The site on this target, a helicase-associated domain-containing protein from Nakamurella alba, posed a problem of mixed chemistry. Along a helix and the loop leading into it, leucines and alanines lay among acidic and polar side chains, with an arginine from another helix close by. A binder had to cover the nonpolar patches without stranding the charged groups between them.

The target sequence was: MVKGEQTLDGDDARWSLHLEAVAEHVARTGRLPSMAKGVDPQERSLGYWINNQRRAHSIGLLHPHRVRRLNAAVPIWYDRFMHRGPRARG

The starting binder, a nanobody (VHH), was: QVQLVESGGGSVQAGGSLRLSCAASGRTSSIRRMAWFRQAPGKERENVAVIFWRLGFTYYAESVKGRFTISRDNAKNTVYLQMNSLKPEDTAVYYCAAAVPSGRPSLRPSSFDYWGQGTQVTVSS

Here is the predicted structure of the unmutated complex.
């Protein structure tokens, strides 16, 4: 067991259910869930959720404890340097 | 299939402690969350504590925060509920539940796929 209880309040528990679902998607597919038209609605919803986390982080509004939890559970969730190529400009 | 077996229930005086165990067997690699629920006579089953299996985080109902601790044994697919400072209102049948990747993400009983038979906890004043 890691030091210090990592106990969630109710808002963090609801947030963590989404984190869990995204982590499961990535474990199964190797990729973040997609927002694209044509994926099933549950995947698209997770895609919007993770995109919202990425956007909040990019402007400094994501709480540090949530950044740490995303880094641990979904390491590919935000990697500015891995996406600096044509995709970062386009 | 996942099978869940609770143990450790019993009677205790108010202020006392009990430790519940829930052993999981079968296809346990699919478990994503484990939880304890409880149901008092005439009341609806309520979430008491949750452990996010892969994430390692815990959640507690407000009524038990600071008194109950959910934990797991990494080697045994077993989840525990340490219940301290027990009160008469903690009297209930306690159920162990497990969620696999299916359905909507929620902490309600309907989001848990496998259930134990329940174990009685009785706290006398």
């Amino acid at each position: 067991m890691v030091k210090g209880e990592q106990t969630l309040d109710g808002d963090d528990a609801r947030w963590s259910l989404h984190l869990e679902a995204v982590a499961e998607h990535v474990a199964r597919t190797g990729r973040l869930p997609s927002m694209a038209k044509g994926v099933d609605p549950q995947e698209r919803s997770l895609g919007y959720w993770i995109n919202n986390q990425r956007r909040a982080h990019s402007i400094g509004l994501l709480h540090p404890h949530r950044v740490r939890r995303l880094n641990a559970a979904v390491p590919i969730w935000y990697d500015r340097f891995m996406h600096r190529g044509p995709r970062a400009r386009g | 299939q996942v099978q869940l077996v609770e143990s450790g229930g019993g009677s205790v005086q108010a202020g006392g402690s009990l430790r519940l165990s829930c052993a999981a067997s079968g296809r346990t690699s699919s478990i994503r969350r484990m939880a304890w629920f409880r149901q008092a006579p005439g009341k609806e089953r309520e979430n008491v504590a949750v452990i996010f299996w892969r994430l390692g985080f815990t959640y507690y109902a407000e009524s038990v925060k600071g008194r109950f601790t959910i934990s797991r044994d990494n080697a045994k697919n077993t989840v525990y509920l340490q219940m301290n400072s027990l009160k008469p209102e903690d009297t209930a049948v306690y159920y162990c539940a497990a969620a696999v990747p299916s359905g909507r993400p929620s902490l309600r009983p309907s989001s848990f796929d496998y259930w134990g038979q329940g174990t009685q906890v009785t706290v006398s004043s």

All structures and changes in binding described here came from computation, not from experiment. Residues are numbered sequentially along each chain, without an antibody numbering scheme. Each step made one substitution in the parent sequence, meaning the best design up to that point.

## Step 1: position 109 in CDR3

The first substitution was P109->E. The starting nanobody could not be placed on the target with confidence, so its proline had no contacts to assign. The variant was predicted to bind far more tightly and became the parent sequence.

E109 itself made no lasting contact with the target, so the contacts did not explain the gain. Replacing proline frees the backbone and restores an amide hydrogen, which may have let CDR3 settle into a more suitable shape. The added negative charge could also have mattered in a loop containing arginines.

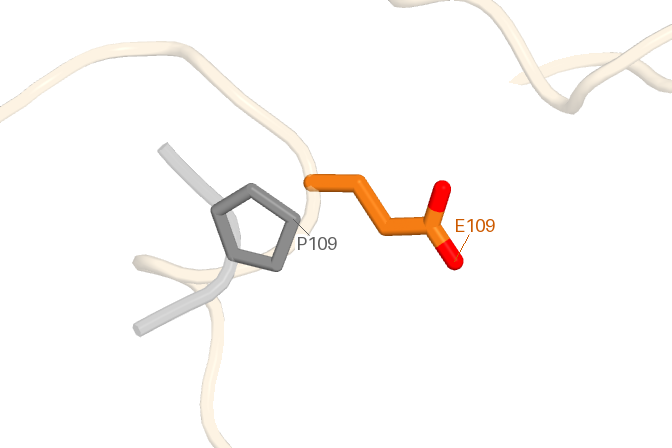
The P109->E site, with the old side chain in gray and the new one in orange; target residues, blue in these close-ups, are too distant to appear here. Throughout, dashed lines are the polar contacts of just the one model drawn; the text goes by what most predictions agree on, which may be fewer bonds.

## Step 2: position 50 in CDR2

V50->T altered a valine that rested against L8 in the target's N-terminal loop. Predicted affinity was lower, and the valine was kept.

T50 had no consistent target contact, and the binder's Y59 also lost touch with L8. Threonine has nearly the shape of valine but carries a hydroxyl in place of one methyl group. A leucine offers that hydroxyl no partner, which probably made the patch less favorable to bury.

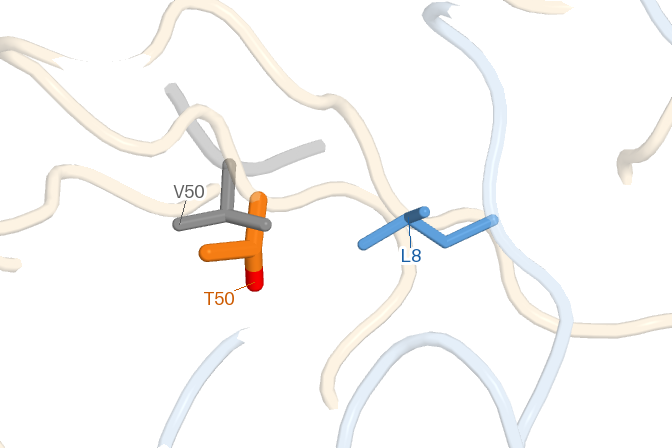
V50->T beside the target's L8.

## Step 3: position 103 in CDR3

G103->S added a side chain where glycine had only grazed the target's Q42. The variant scored far below the parent sequence and was discarded.

S103 made firmer contact with Q42, the binder's T58 gained a hydrogen bond to T7, and its P101 reached E24. However, the binder's F52 lost E20, and its F57 lost S16 and L19. Glycine may have allowed a turn or a close approach that serine could not, so that contacts gained around the edge came at the expense of those along the target helix.

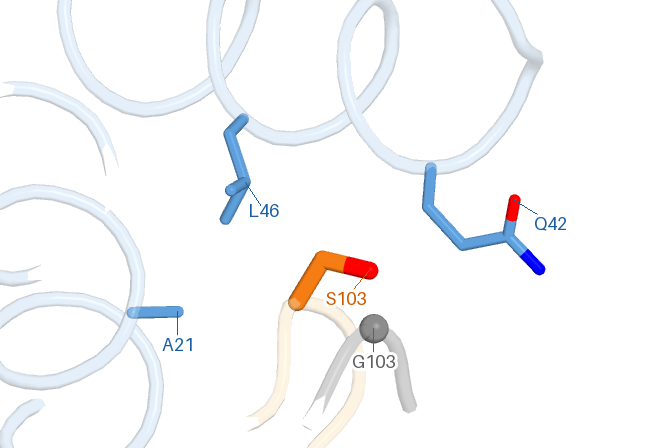
G103->S near the target's A21, Q42 and L46, with the old binder laid onto the new pose.

## Step 4: position 105 in CDR3

P105->Y put an aromatic ring in place of a proline that lightly brushed the target's L17. The two designs ranked about equally, and the parent sequence stood.

Y105 lay against both L17 and H18. Elsewhere, the binder's T58 formed a hydrogen bond to T7, while its Y59 exchanged contact with L8 for contact with G10. There was evidently room for a larger residue, but any benefit from the added surface may have been offset by the loosening at L8.

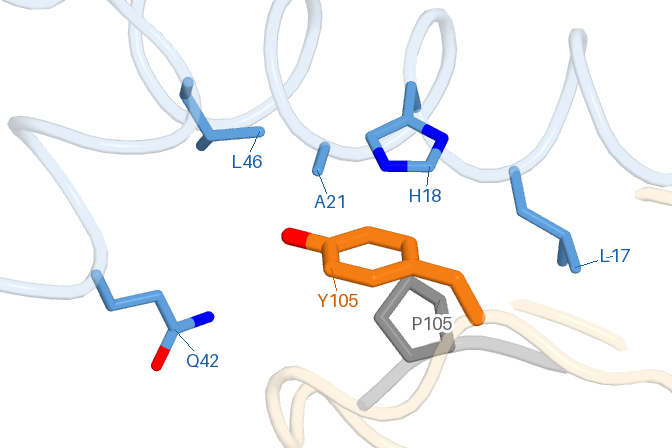
P105->Y among the target's L17, H18, A21, Q42 and L46, with the old binder superimposed on the new pose.

## Step 5: position 54 in CDR2

R54->T shortened an arginine whose only contact was a glancing one with the target's A27. This was predicted to diminish binding, so it was not carried forward.

T54 made no stable contact, and the binder shifted on the target. Its F52 gained L8, T58 formed a hydrogen bond to T7 and P101 met E24, but L55 left E20 and F57 left S16 and L19. The arginine's own contact was too light to account for this. Its charge may have helped to orient CDR2 over the acidic helix, or the branched threonine may have altered the loop.

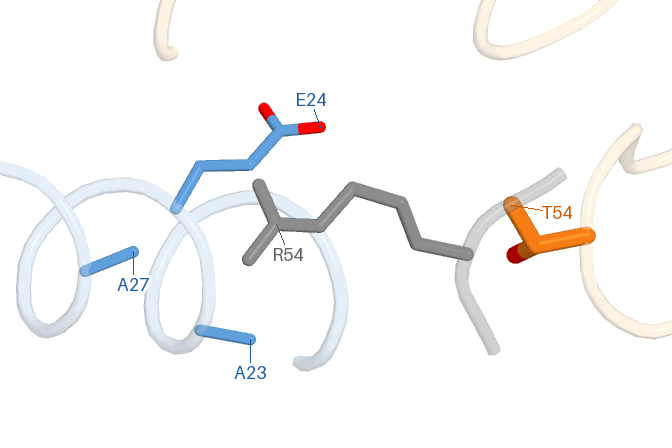
R54->T near the target's A23, E24 and A27.

## Step 6: position 57 in CDR2

F57->R replaced a phenylalanine that lay against the target's S16, L19 and R69. The substitution was predicted to boost binding by a large margin, and the parent sequence now carried both E109 and R57.

R57 formed a salt bridge with the target's D12 and stayed in contact with R69, despite bringing two positive charges close together. The binder's L55 gained contact with S16, and its Y59 gained a hydrogen bond to D12. Pairing with the aspartate probably outweighed the repulsion and helped to seat the neighboring CDR2 residues. Arginine's flat guanidinium group can also stack against another arginine, especially with a carboxylate nearby.

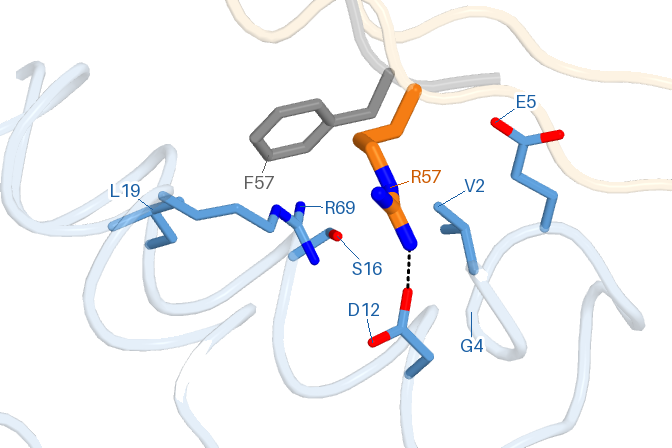
F57->R with the target's D12, S16, L19 and R69 among the surrounding residues.

## Step 7: position 52 in CDR2

F52->Q introduced an amide where a phenyl ring had covered the target's S16, L17 and E20. The variant ranked far worse, and phenylalanine stayed.

Q52 still touched L17 and E20, and it formed hydrogen bonds to E20 and to the backbone of S16. The binder moved, however: its R54 engaged E20 and E24, while its R33 lost a salt bridge with E20 and its V50 came away from L8. Hydrogen bonds that largely replace bonds to water were probably a poor exchange for the ring's broad nonpolar face and the arrangement it supported.

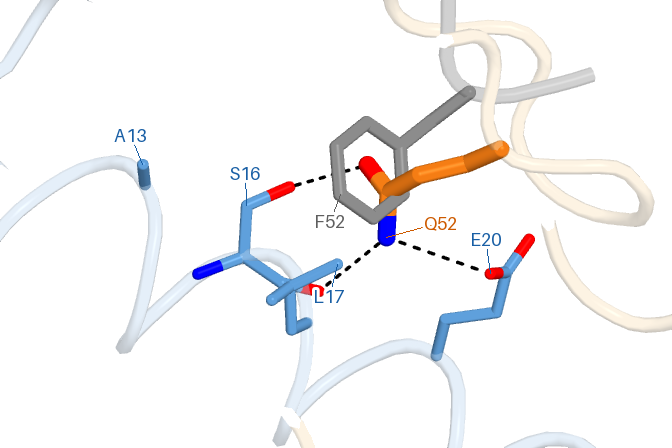
F52->Q against the target's A13, S16, L17 and E20.

## Step 8: position 106 in CDR3

S106->A removed the hydroxyl from a serine at the fringe of the target's L17. Predicted affinity was far lower, and the substitution was dropped.

The variant had no reliable placement on the target, so no new contacts could be assigned. Such a faint original contact did not explain the size of the loss. One possibility was that the hydroxyl helped to hold CDR3 in shape through hydrogen bonding within the binder.

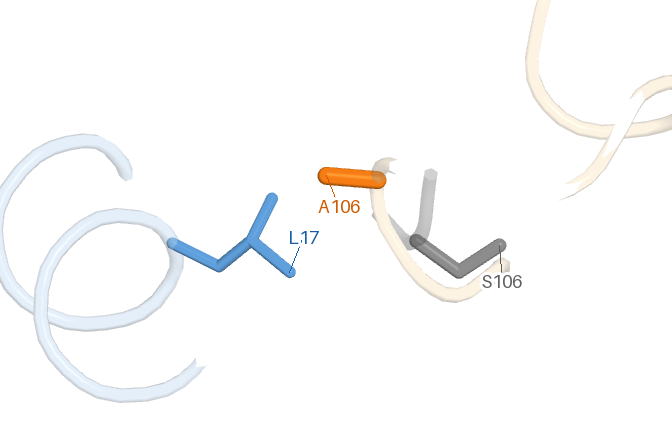
S106->A near the target's L17, with the variant laid onto the earlier design's pose.

## Step 9: position 57 in CDR2

R57->L exchanged the arginine that paired with the target's D12, and leaned against R69, for a branched hydrocarbon. The variant scored below the parent sequence, which was retained.

L57 kept the contact with R69 but could not form the salt bridge, and the binder's L55 lost S16. Removing the like-charge pairing with R69 apparently did not compensate, which supported the view that the link to D12 was worth more than that repulsion cost.

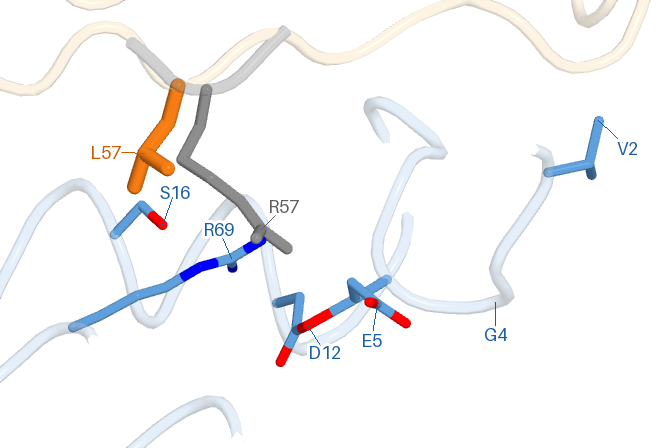
R57->L near the target's D12, S16 and R69.

## Step 10: position 57 in CDR2

R57->Q placed a polar but neutral side chain where arginine had spanned the target's D12 and R69. This design was predicted to bind far more weakly and was set aside.

Q57 formed a hydrogen bond to R69 and touched L8, and the binding pose changed. The binder's F52 reached L8, and its T58 formed hydrogen bonds with T7 and the Q6 backbone. Meanwhile, its R32 lost a salt bridge with E24, and its N47 and V50 both left L8. Without a charge to hold it at D12, CDR2 seemed to drift toward the target's N-terminal loop.

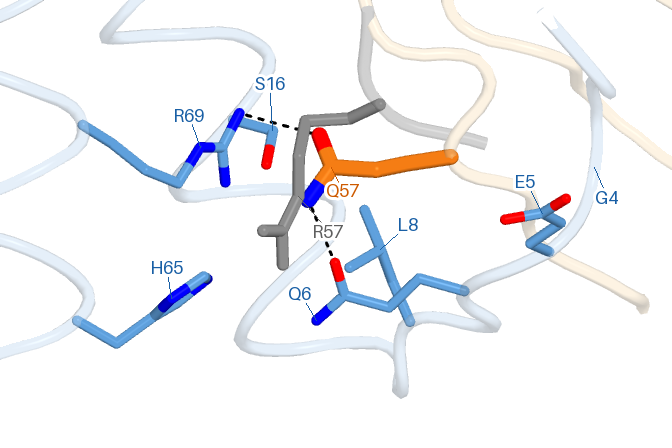
R57->Q near the target's Q6, L8, S16 and R69.

## Step 11: position 104 in CDR3

R104->T changed an arginine that had no persistent contact with the target. Predicted binding was essentially unchanged, and the parent sequence kept R104.

T104 only skimmed the target's Q42. This side chain probably faced mostly solvent, where neither length nor charge counted for much. A positive charge was therefore not useful everywhere on the binder, even opposite an acidic site.

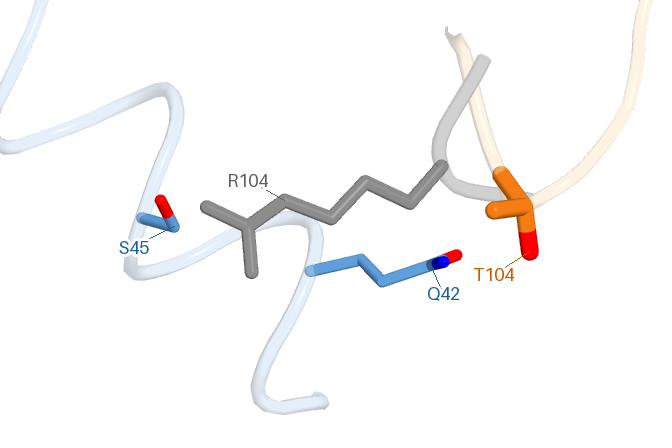
R104->T near the target's Q42 and S45.

## Step 12: position 106 in CDR3

S106->R put a long, charged side chain in place of the serine that just reached the target's L17. The variant ranked worse, so serine remained.

R106 made the same marginal contact with L17, and the binder's L55 lost S16. Both the smaller alanine and the larger arginine had lowered predicted affinity, so bulk alone was an unlikely cause. A structural role for the serine hydroxyl fitted both results, although the interface contacts could not confirm it.

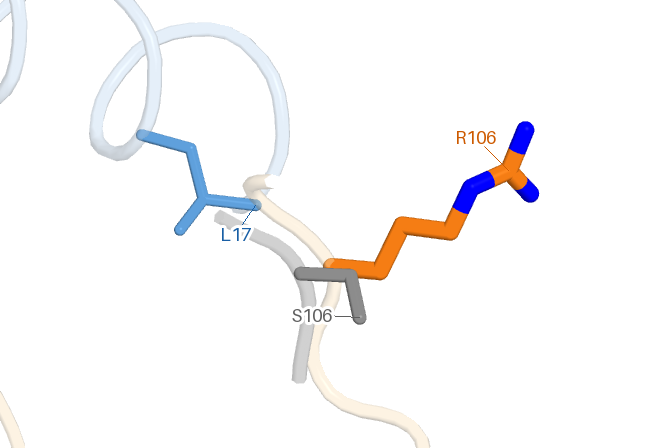
S106->R beside the target's L17.

## Step 13: position 52 in CDR2

F52->L kept a nonpolar residue where the ring had lain across the target's S16, L17 and E20. The leucine variant was predicted to bind more weakly and was not adopted.

L52 touched only S16. The binder's R54 gained a salt bridge with E24 and its P105 met H18, while its Y59 lost E5. Leucine was less damaging than glutamine, but being hydrophobic was not sufficient. Together, the variants suggested that this position needed a wide, flat, nonpolar surface to span the helix.

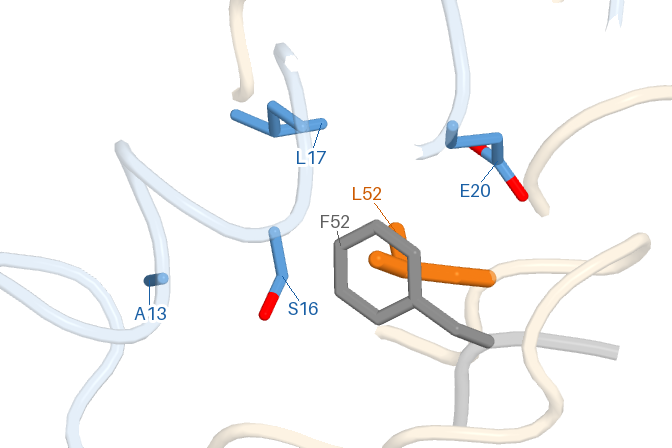
F52->L facing the target's A13, S16, L17 and E20.

## Step 14: position 57 in CDR2

R57->M substituted a long, flexible, uncharged side chain for the arginine linking the target's D12 and R69. It scored far below the parent sequence, and R57 was kept.

M57 contacted E5, Q6, L8 and R69 in a displaced pose. As with glutamine, the binder's F52 reached L8 and its T58 bonded to Q6 and T7, while N47 and V50 lost L8. Its Y59 also left E5. Approaching arginine's length without its charge apparently failed to keep CDR2 in place.

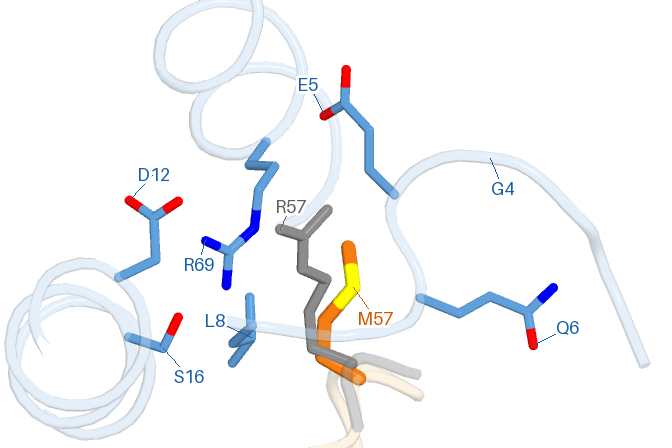
R57->M among the target's E5, Q6, L8, D12 and R69.

## Step 15: position 105 in CDR3

P105->L replaced a proline that, in this parent sequence, sat against the target's L17. Predicted affinity was higher, and L105 joined E109 and R57 in the new parent sequence.

L105 covered both L17 and H18, and the binder's P101 gained contact with E24. Leucine probably extended the nonpolar contact without disturbing the rest of the interface. Tyrosine had reached the same residues with no net benefit, but it had also loosened Y59 from L8. Because it was tried before R57 was introduced, the comparison was indirect.

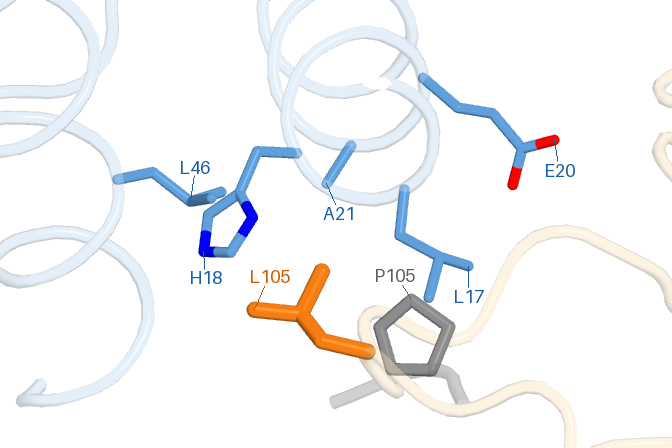
P105->L beside the target's L17, H18, E20, A21 and L46.

## Step 16: position 57 in CDR2

R57->Y set a phenol ring in place of the arginine that bridged to the target's D12 and touched R69. The substitution was predicted to diminish binding sharply and was rejected.

Y57 contacted E5, Q6, L8 and R69, forming a hydrogen bond to R69. The binder again changed position, with its V50 losing L8 and its L55 losing S16 and L19. As with methionine, a wider spread of contacts around the target's loop did not appear to replace the salt bridge to D12.

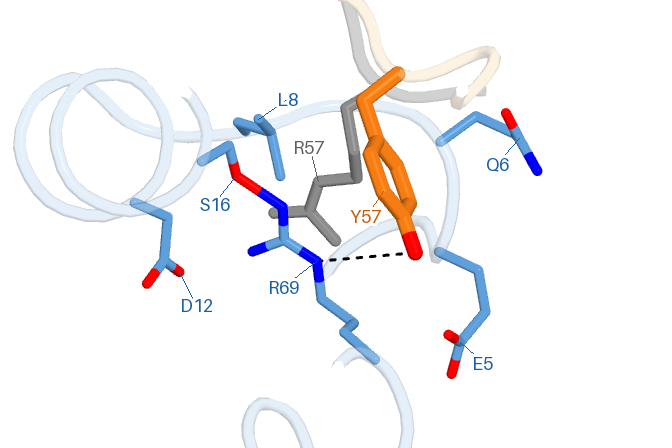
R57->Y among the target's E5, Q6, L8, D12 and R69.

## The final design and the site's preferences

The best design overall came from step 15 and carried P109->E, F57->R and P105->L. It ranked far better than the starting nanobody, and its interface was predicted with confidence.

Its sequence was: QVQLVESGGGSVQAGGSLRLSCAASGRTSSIRRMAWFRQAPGKERENVAVIFWRLGRTYYAESVKGRFTISRDNAKNTVYLQMNSLKPEDTAVYYCAAAVPSGRLSLRESSFDYWGQGTQVTVSS

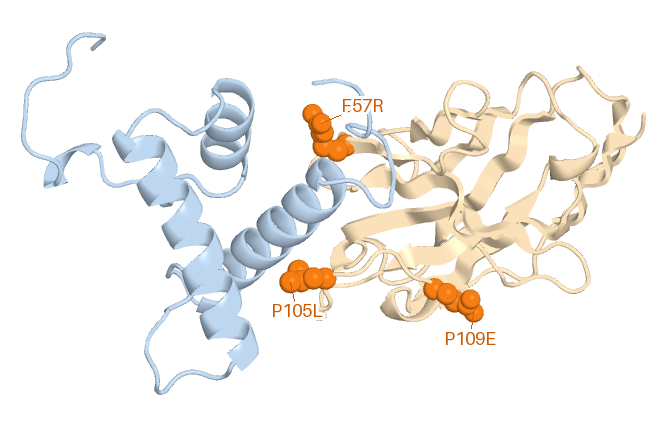
The whole final complex, with the target in pale blue, the binder in pale orange and the side chains that differ from the start as orange spheres.

The predictions favored positive charges placed directly opposite the acidic residues of the target helix: the binder's R57 at D12, R33 at E20 and R32 at E24. Of these, only position 57 was varied, and arginine outranked every uncharged residue tried there, despite the nearby R69.

Between those charges, the models favored well-fitted nonpolar side chains. The binder's F52 spanned the target's S16, L17 and E20, its L55 covered S16, L19 and E20, and its L105 lay over L17 and H18. Its L107 added contact at L17, and its P101 at E24.

At the target's N-terminal loop, the binder's V50 and N47 met L8, Y60 formed backbone hydrogen bonds with Q6 and L8, and E62 touched T7. The binder's Y59 joined the loop to the helix, lying along E5 to L8 and forming hydrogen bonds to D12 and S16. None of these was varied except V50.

The predictions also favored the binder's E109, S106, G103 and R54, which made little or no direct contact and may have set loop shape or orientation, whereas position 104 tolerated threonine. They argued against polar replacements at 50 and 52, a smaller hydrophobe at 52, an uncharged residue at 57, and new peripheral contacts gained by loosening the hold on L8 and the target helix.